Scientist: The target is a peptidase C39 domain-containing protein from unclassified Queuovirinae: MGNSLIKHLRQPTSNSCVITCIAMAAGLTQEQLDKDFATGGELKQLHDAFALNPSVDVLIPYLRSKRISFALPNYDAFVTDDFYEGWNYLLIVPSLGVIQGKLHCVLLECPEGRYPVLHDPAMGVSGARYYINKIDPIENGLQVRLDSWVIALGVFK

The starting nanobody, numbered sequentially along its chain, is: QVQLVESGGGVVQPGRSLRLSCAASGSLFYMKIVGWYRQAPGKQRELVASINRSGSTINYADSVKGRFTISRDNSKNTMYLQMNSLKPEDTAVYYCYALKPRLGSPDEIEPEHYWGQGTQVTVSS

Folding the sequences together gives this model.
């Protein structure tokens, strides 16, 4: 059984789920992510750019700068099951917050030889509900099993 | 390497049922397509049924439609073939099959094909 290579990160703000997923894929620690956001670092600047233009294209220069390989979905891929072993995927999912219709981002880790592991940046935010994998047990009133998504981006480090 | 092991074959009378199982030694989740093939003596191996990872796309050979049901349980790394209303012409060795896509060199998908060793199904009076 392969070990998970992704260390969970909690999003530092209510709207930084995408950047937090990128930070997980890039291998940052929670301290690094929190300091970056507090000091206006590279990820905070990426977050601000993404907030102005919420497009995967905004993320690409950062990914290239960190030598993180990526694959963009094609619309036909949304109806296929092409999760490649060894890759990680940014998934767009319904937000569990109070704003109706708002979207959220989680990271699906696809480790070699093992069932995928779901990482929701909302996990660890006080009082926030968060997604867990369908096979995971429900252990408290904050967990919601993920049942639908759209693939926004595949990444491989 | 993934190994596929079939079970559930045997000798049954016409009109009866059998359930075949195929256990994978690795994670079945990453298999884009899994399925069952069969080969009767003197005939070529033929597709019986296939199913994609989510179960949204299922194909059956015309000769088994309405009688056979394929399913997969990715969390248990097992796939199944429920065979109802068996006929003598269903007599064959049944092989489970899995297709795992892999990215090889840039811009290439290098599929990996996995086959079980086969299980005999014999339908006779």
């Amino acid at each position: 059984m392969g070990n998970s290579l992704i260390k969970h990160l909690r999003q530092p703000t209510s709207n930084s789920c995408v950047i937090t997923c990128i930070a997980m894929a890039a291998g940052l620690t929670q301290e690094q992510l929190d300091k970056d956001f507090a000091t206006g670092g590279e990820l905070k600047q990426l977050h601000d750019a993404f907030a102005l233009n919420p497009s995967v294209d905004v993320l690409i220069p950062y990914l290239r700068s960190k030598r993180i390989s990526f694959a963009l979905p094609n619309y036909d891929a949304f109806v296929t099951d092409d999760f490649y072993e060894g890759w990680n995927y940014l998934l767009i999912v319904p937000s569990l917050g109070v704003i109706q219709g708002k979207l959220h981002c989680v990271l699906l880790e696809c480790p070699e030889g093992r069932y995928p592991v779901l990482h929701d940046p909302a996990m660890g935010v006080s009082g926030a509900r968060y997604y867990i994998n369908k096979i995971d047990p429900i252990e408290n009133g904050l967990q919601v099993r993920l049942d639908s998504w759209v693939i926004a981006l595949g990444v491989f480090k | 390497q993934v190994q596929l092991v079939e079970s559930g074959g045997g000798v049954v009378q016409p009109g009866r049922s059998l359930r075949l199982s195929c256990a994978a030694s690795g994670s079945l989740f990453y298999m884009k397509i899994v399925g069952w093939y069969r080969q009767a003596p003197g005939k070529q191996r033929e597709l019986v049924a296939s199913i994609n990872r989510s179960g949204s796309t299922i194909n059956y050979a015309d000769s088994v439609k309405g009688r056979f049901t394929i399913s997969r349980d990715n969390s248990k790394n097992t796939m199944y073939l429920q065979m109802n209303s068996l006929k003598p012409e269903d007599t064959a060795v049944y092989y489970c099959y899995a297709l795992k896509p892999r990215l090889g060199s840039p811009d290439e998908i290098e599929p990996e094909h996995y086959w079980g060793q086969g299980t005999q199904v014999t339908v006779s009076s």

Colleague: The structures here are computed, so every effect on binding is a prediction rather than a measurement.

Scientist: What does I58T/P101E do to the nanobody?

Colleague: Predicted binding is improved, making this the current lead. Position 58 in CDR2 has no stable contact either way. In CDR3, proline packs against target Y84, whereas glutamate only grazes it. Binder L103 gains a backbone hydrogen bond to target W87, while binder K32 and N52 lose their bonds to target D82 and D81. Removing proline may let CDR3 settle differently, but neither edit is isolated.

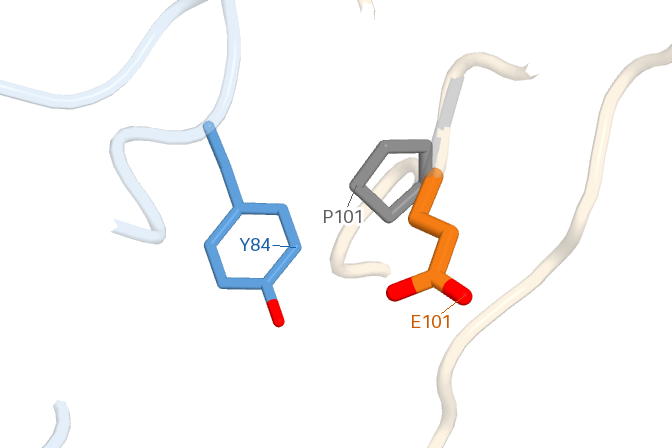
P101E is shown near target Y84, with the old side chain gray, the new one orange and target residues blue. Each close-up shows one of several predicted models, with close polar atoms joined by dashes; the text counts only contacts that most of the models share.

Scientist: What about S27N/K32L in CDR1?

Colleague: Computed binding goes down sharply, and no reliable bound arrangement emerges. In the current lead, S27 rests against target R114 and K32 has no lasting contact. Either edit might disturb the loop's shape.

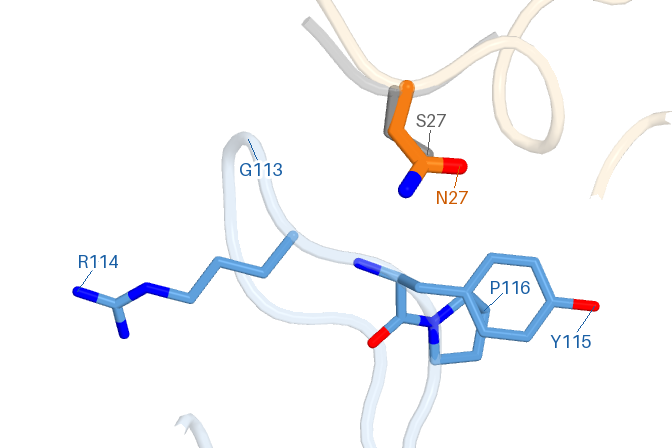
S27N is shown with target G113, R114, Y115 and P116.

Scientist: And S27A/Y30H/S54R/E101F, across all three CDRs?

Colleague: Predicted binding is greatly reduced, leaving the nanobody's placement uncertain. Binder Y30 normally packs against target Y84, E85, C110, R114 and P116, and hydrogen-bonds to the backbone of P111 and R114. The other replaced residues touch much less, so losing tyrosine is a plausible but unproven cause.

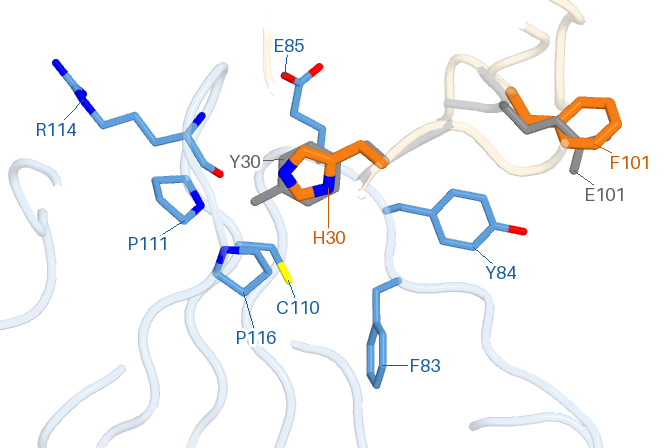
Y30H/E101F is overlaid on the earlier pose, near target Y84, E85 and C110.

Scientist: How does Y30L/R53L/S54K/I109E fare?

Colleague: Computed binding drops steeply, with no dependable complex. Besides Y30, the binder gives up R53 in CDR2, whose positive charge pairs with target D81. Binder S54 and I109 only brush the target beforehand, but the effects cannot be separated.

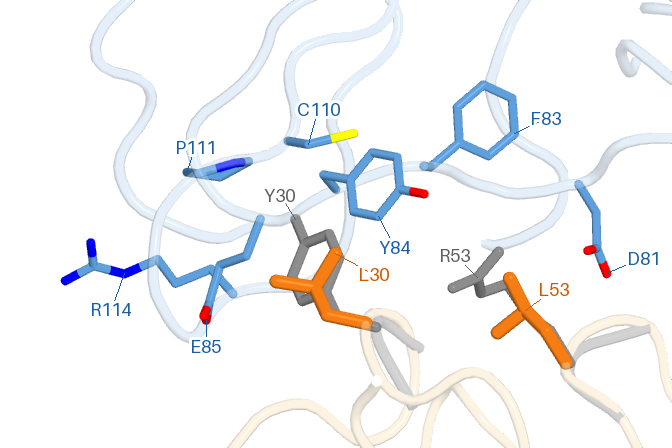
Y30L/R53L is overlaid on the earlier pose, near target D81, E85 and R114.

Scientist: What happens with L103I alone, in CDR3?

Colleague: Predicted binding is reduced. Isoleucine still lies against target Y84 and W87, but its backbone no longer hydrogen-bonds to W87, and binder R102 loses a salt bridge to target E112. Branching close to the backbone may make that loop geometry harder to hold.

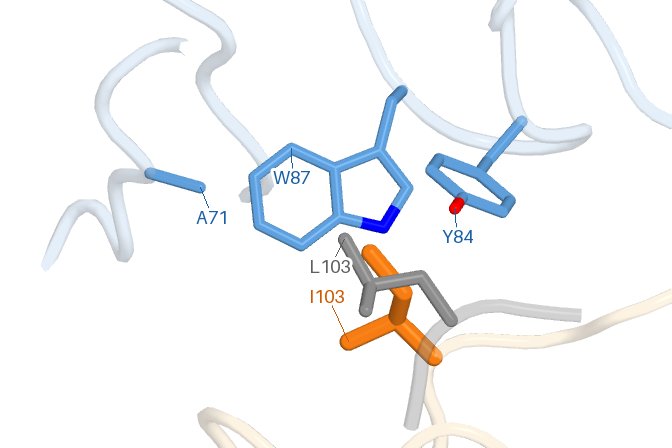
L103I is shown with target A71, Y84 and W87.

Scientist: And L103R at the same position?

Colleague: Computed binding goes up, and this design becomes the current lead. Arginine keeps both the packing and the backbone hydrogen bond, probably because its unbranched stem can lie along aromatic rings. Binder P106 also gains contact with target S69 and F70, and binder I109 with target Y84, suggesting a better seated CDR3.

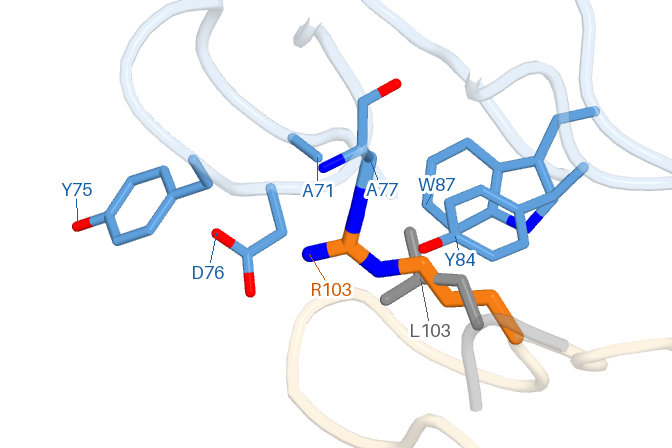
L103R appears among target residues including A71, Y84 and W87.

Scientist: What does S27R/Y30N do?

Colleague: It greatly reduces predicted binding, and the nanobody cannot be placed reliably. Asparagine probably cannot span the space tyrosine fills. Arginine also brings bulk and positive charge where serine sits against target G113 and R114, so both edits could contribute.

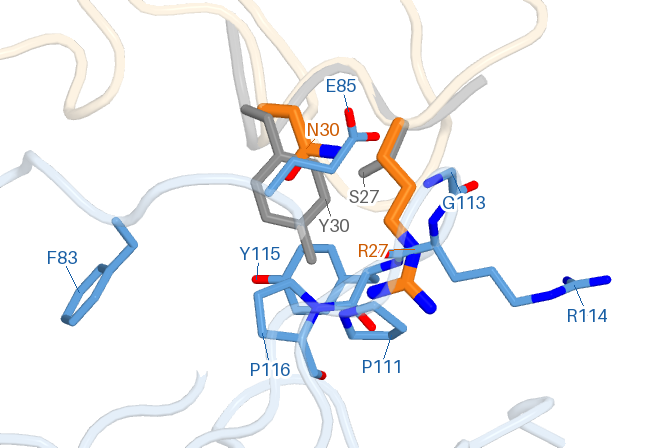
S27R/Y30N is overlaid on the earlier pose, near target P111, G113 and R114.

Scientist: How about S27T/Y30E?

Colleague: Computed binding again falls a long way, without a trustworthy pose. Threonine adds a branch beside target G113, and glutamate replaces an aromatic ring with a negative charge near target E85. Lost packing and repulsion are both possible causes.

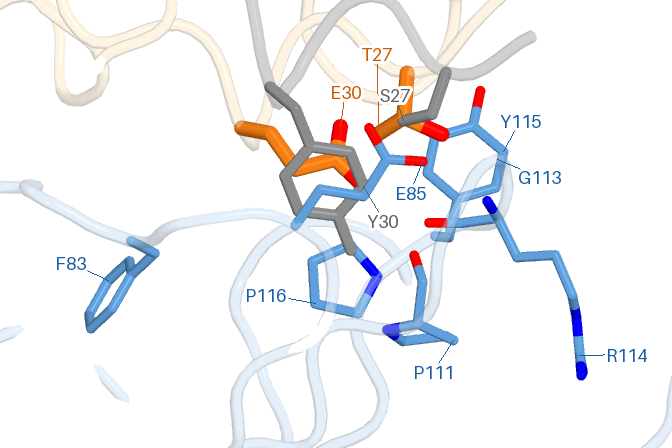
S27T/Y30E is shown near target E85, G113 and R114.

Scientist: What comes of S27G/T57R/G104P/H113N?

Colleague: Predicted binding is improved, so all four edits enter the current lead. The contacts do not explain why. Binder G27 gives up serine's packing and just grazes target G113, while position 104 still only brushes target F156. Binder positions 57 and 113 make no stable contact before or after, and I109 loosens from target Y84. Proline might stiffen CDR3 usefully, but no single edit can take credit.

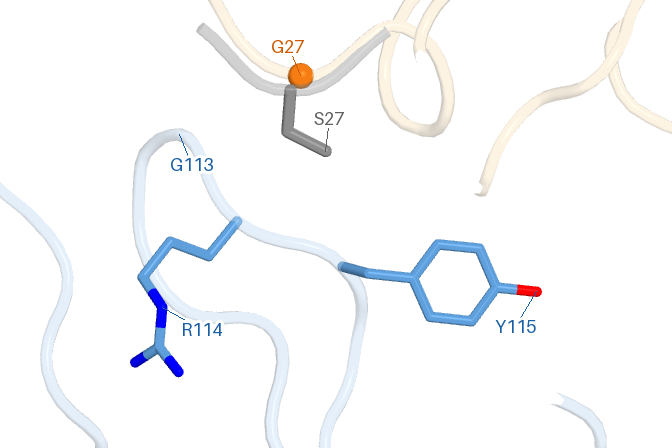
S27G is shown with target G113, R114 and Y115.

Scientist: And Y30F/S54R?

Colleague: Computed binding goes down sharply. Phenylalanine still packs against target Y84, E85 and C110, but lacks tyrosine's hydroxyl, and the hydrogen bonds to the target backbone at P111 and R114 disappear. Binder R54 adds packing against target V79 and D81. The missing hydroxyl is the likelier cause, though S54R could contribute.

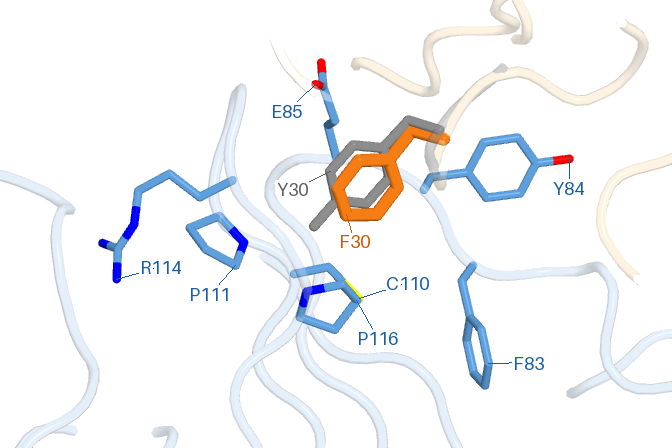
Y30F is shown near target E85, C110, P111 and R114.

Scientist: How does F29Y/S54L/E101Q/R103G compare?

Colleague: Predicted binding is greatly reduced. Binder Y29 keeps phenylalanine's contacts with target F83, Y115 and P116, while L54 and Q101 pack more closely against target D81 and Y84, respectively. However, glycine at 103 loses arginine's packing and backbone hydrogen bond, and binder P106 leaves target S69 and W87. A loosened CDR3 may outweigh the added contacts.

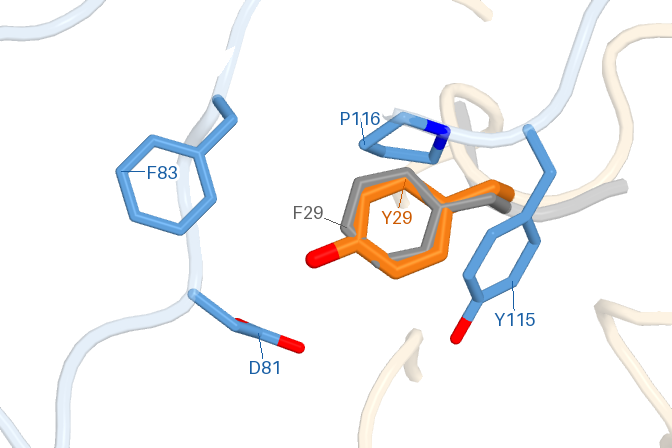
F29Y is shown with target D81, F83, Y115 and P116.

Scientist: What does Y30L do by itself?

Colleague: Computed binding falls steeply, and no credible complex forms in the prediction. This time the loss belongs to position 30 alone. Leucine is hydrophobic, but apparently cannot stand in for a flat ring tipped with a hydrogen-bonding group.

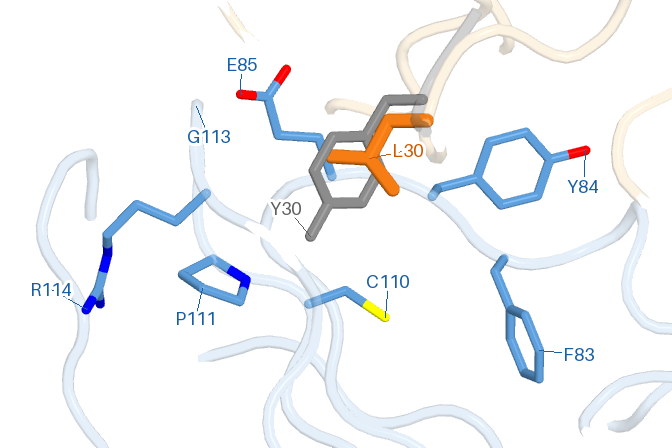
Y30L is shown near target Y84, E85, C110 and R114.

Scientist: What about G26D in CDR1?

Colleague: Predicted binding is essentially unchanged, and the current lead stays. Glycine skims target E85 and G113, while aspartate packs against G113. That extra contact seems to offer little net benefit.

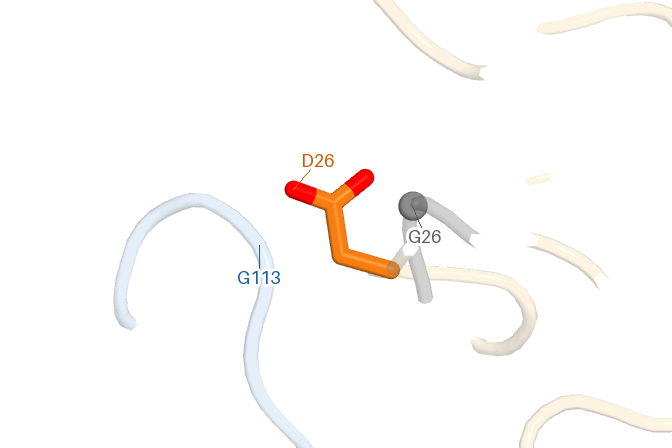
G26D is shown beside target G113.

Scientist: And R53L by itself?

Colleague: Computed binding goes down. Leucine still touches target D81 and hydrogen-bonds to it through its own backbone, but arginine's bond to the D81 backbone is gone. Binder Y30 also loses packing against target Y84 and R114. A long, positive hydrogen-bond donor seems to suit this acidic loop better.

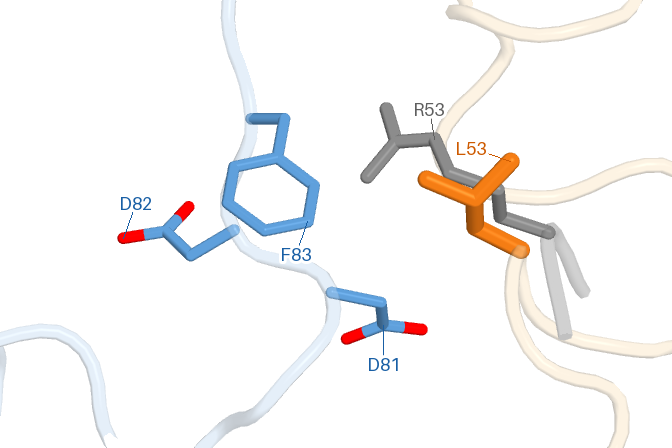
R53L is shown with target D81, D82 and F83.

Scientist: What happens with E101K/I109P in CDR3?

Colleague: There is a large reduction in predicted binding. Both original residues graze target Y84; lysine now packs against it, while proline has no stable contact. Binder P106 loses target S69 and W87, and binder Y30 loses packing against target R114. Either the charge reversal or proline's backbone constraint could be shifting the loop.

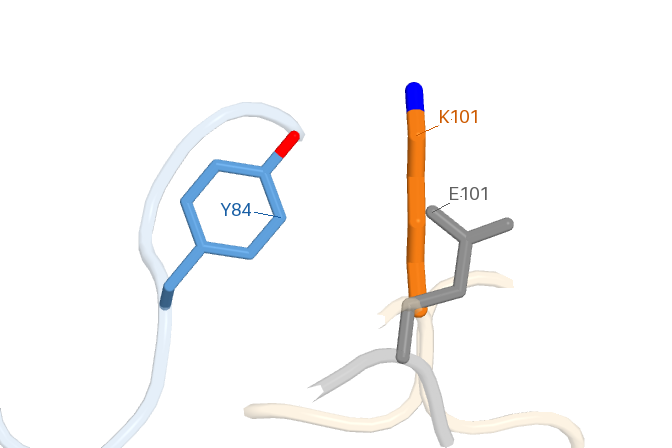
E101K is shown beside target Y84.

Scientist: How about N52K in CDR2?

Colleague: Computed binding stays about level, so the edit is not kept. Asparagine and lysine both make only glancing contact with target D81, and the added positive charge forms no salt bridge.

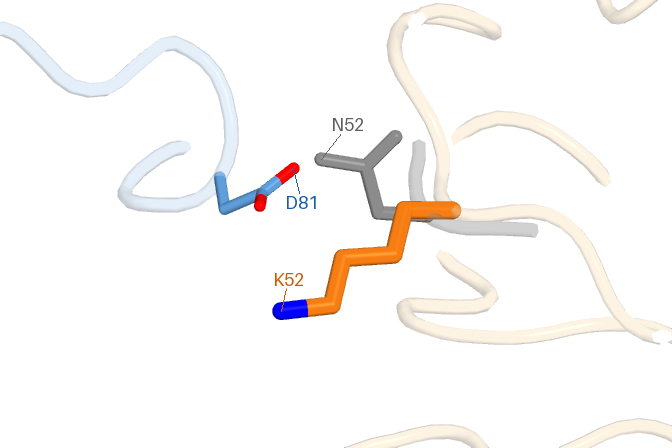
N52K is shown beside target D81.

Scientist: What does Y30N do alone?

Colleague: Predicted binding is greatly reduced, with no well-defined placement. Asparagine can form hydrogen bonds, but is probably too short to reach the target backbone at P111 and R114, and it has no ring to pack.

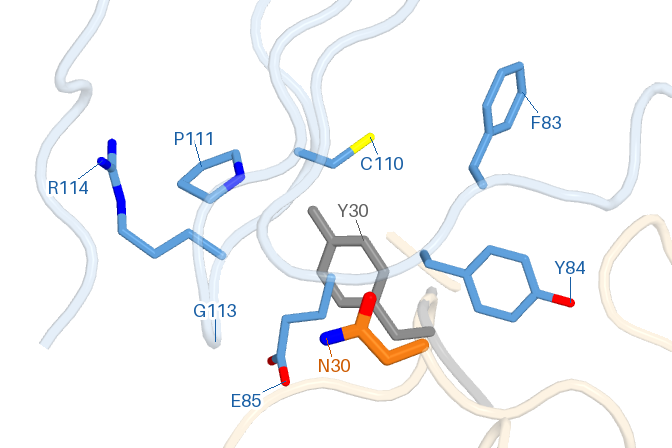
Y30N is overlaid on the earlier pose, near target C110, P111 and R114.

Scientist: And F29M/S54H/K100H/R103F?

Colleague: Computed binding goes far down, and the new contacts cannot be read reliably. The edits replace binder F29 against target F83, Y115 and P116, binder K100 in its salt bridge with target E85, and binder R103 against target Y84 and W87, along with the lightly touching S54. Any of these could contribute.

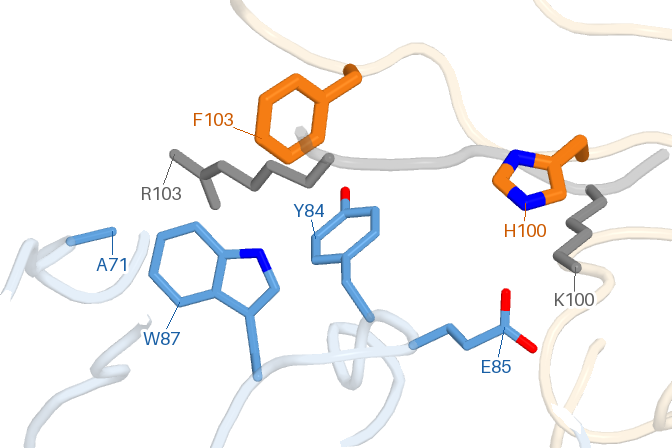
K100H/R103F is overlaid on the earlier pose, near target Y84, E85 and W87.

Scientist: Which design is best overall?

Colleague: The current lead, carrying S27G/T57R/I58T/P101E/L103R/G104P/H113N, has greatly improved predicted binding over the start and a confidently modeled interface. Its sequence is: QVQLVESGGGVVQPGRSLRLSCAASGGLFYMKIVGWYRQAPGKQRELVASINRSGSRTNYADSVKGRFTISRDNSKNTMYLQMNSLKPEDTAVYYCYALKERRPSPDEIEPENYWGQGTQVTVSS

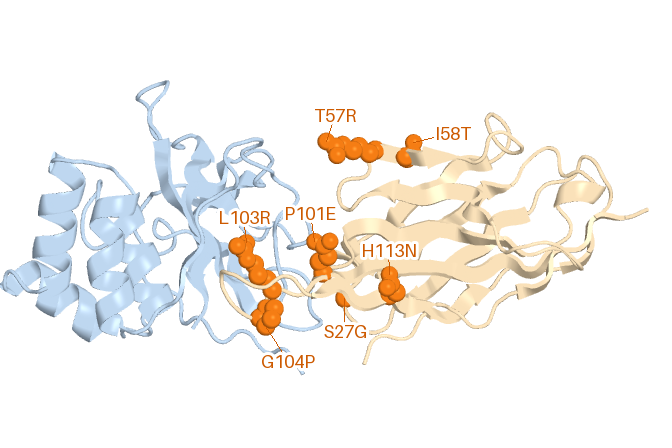
The final complex shows the target in pale blue and the binder in pale orange, with side chains that differ from the start as orange spheres.

Scientist: What does this target want from a binder?

Colleague: Above all, the predictions favor tyrosine at binder position 30, combining ring packing with hydrogen bonds to the target backbone at P111 and R114. Beside it, aromatic F29 covers target F83, Y115 and P116, and framework S75 touches target Y115 and I135, though neither is tested alone.

The target's acidic residues are met by positive binder side chains: R53 at D81, K100 at E85, and R102 at E85 and E112. At binder position 103, the predictions favor arginine lying against target Y84 and W87 with its backbone hydrogen bond intact, accompanied by binder P106 against target S69, F70 and W87.

They disfavor replacing Y30, putting leucine at 53 or isoleucine at 103, and combinations that pull P106 away from the target. Binder positions 26 and 52 tolerate the edits tried, without a predicted gain.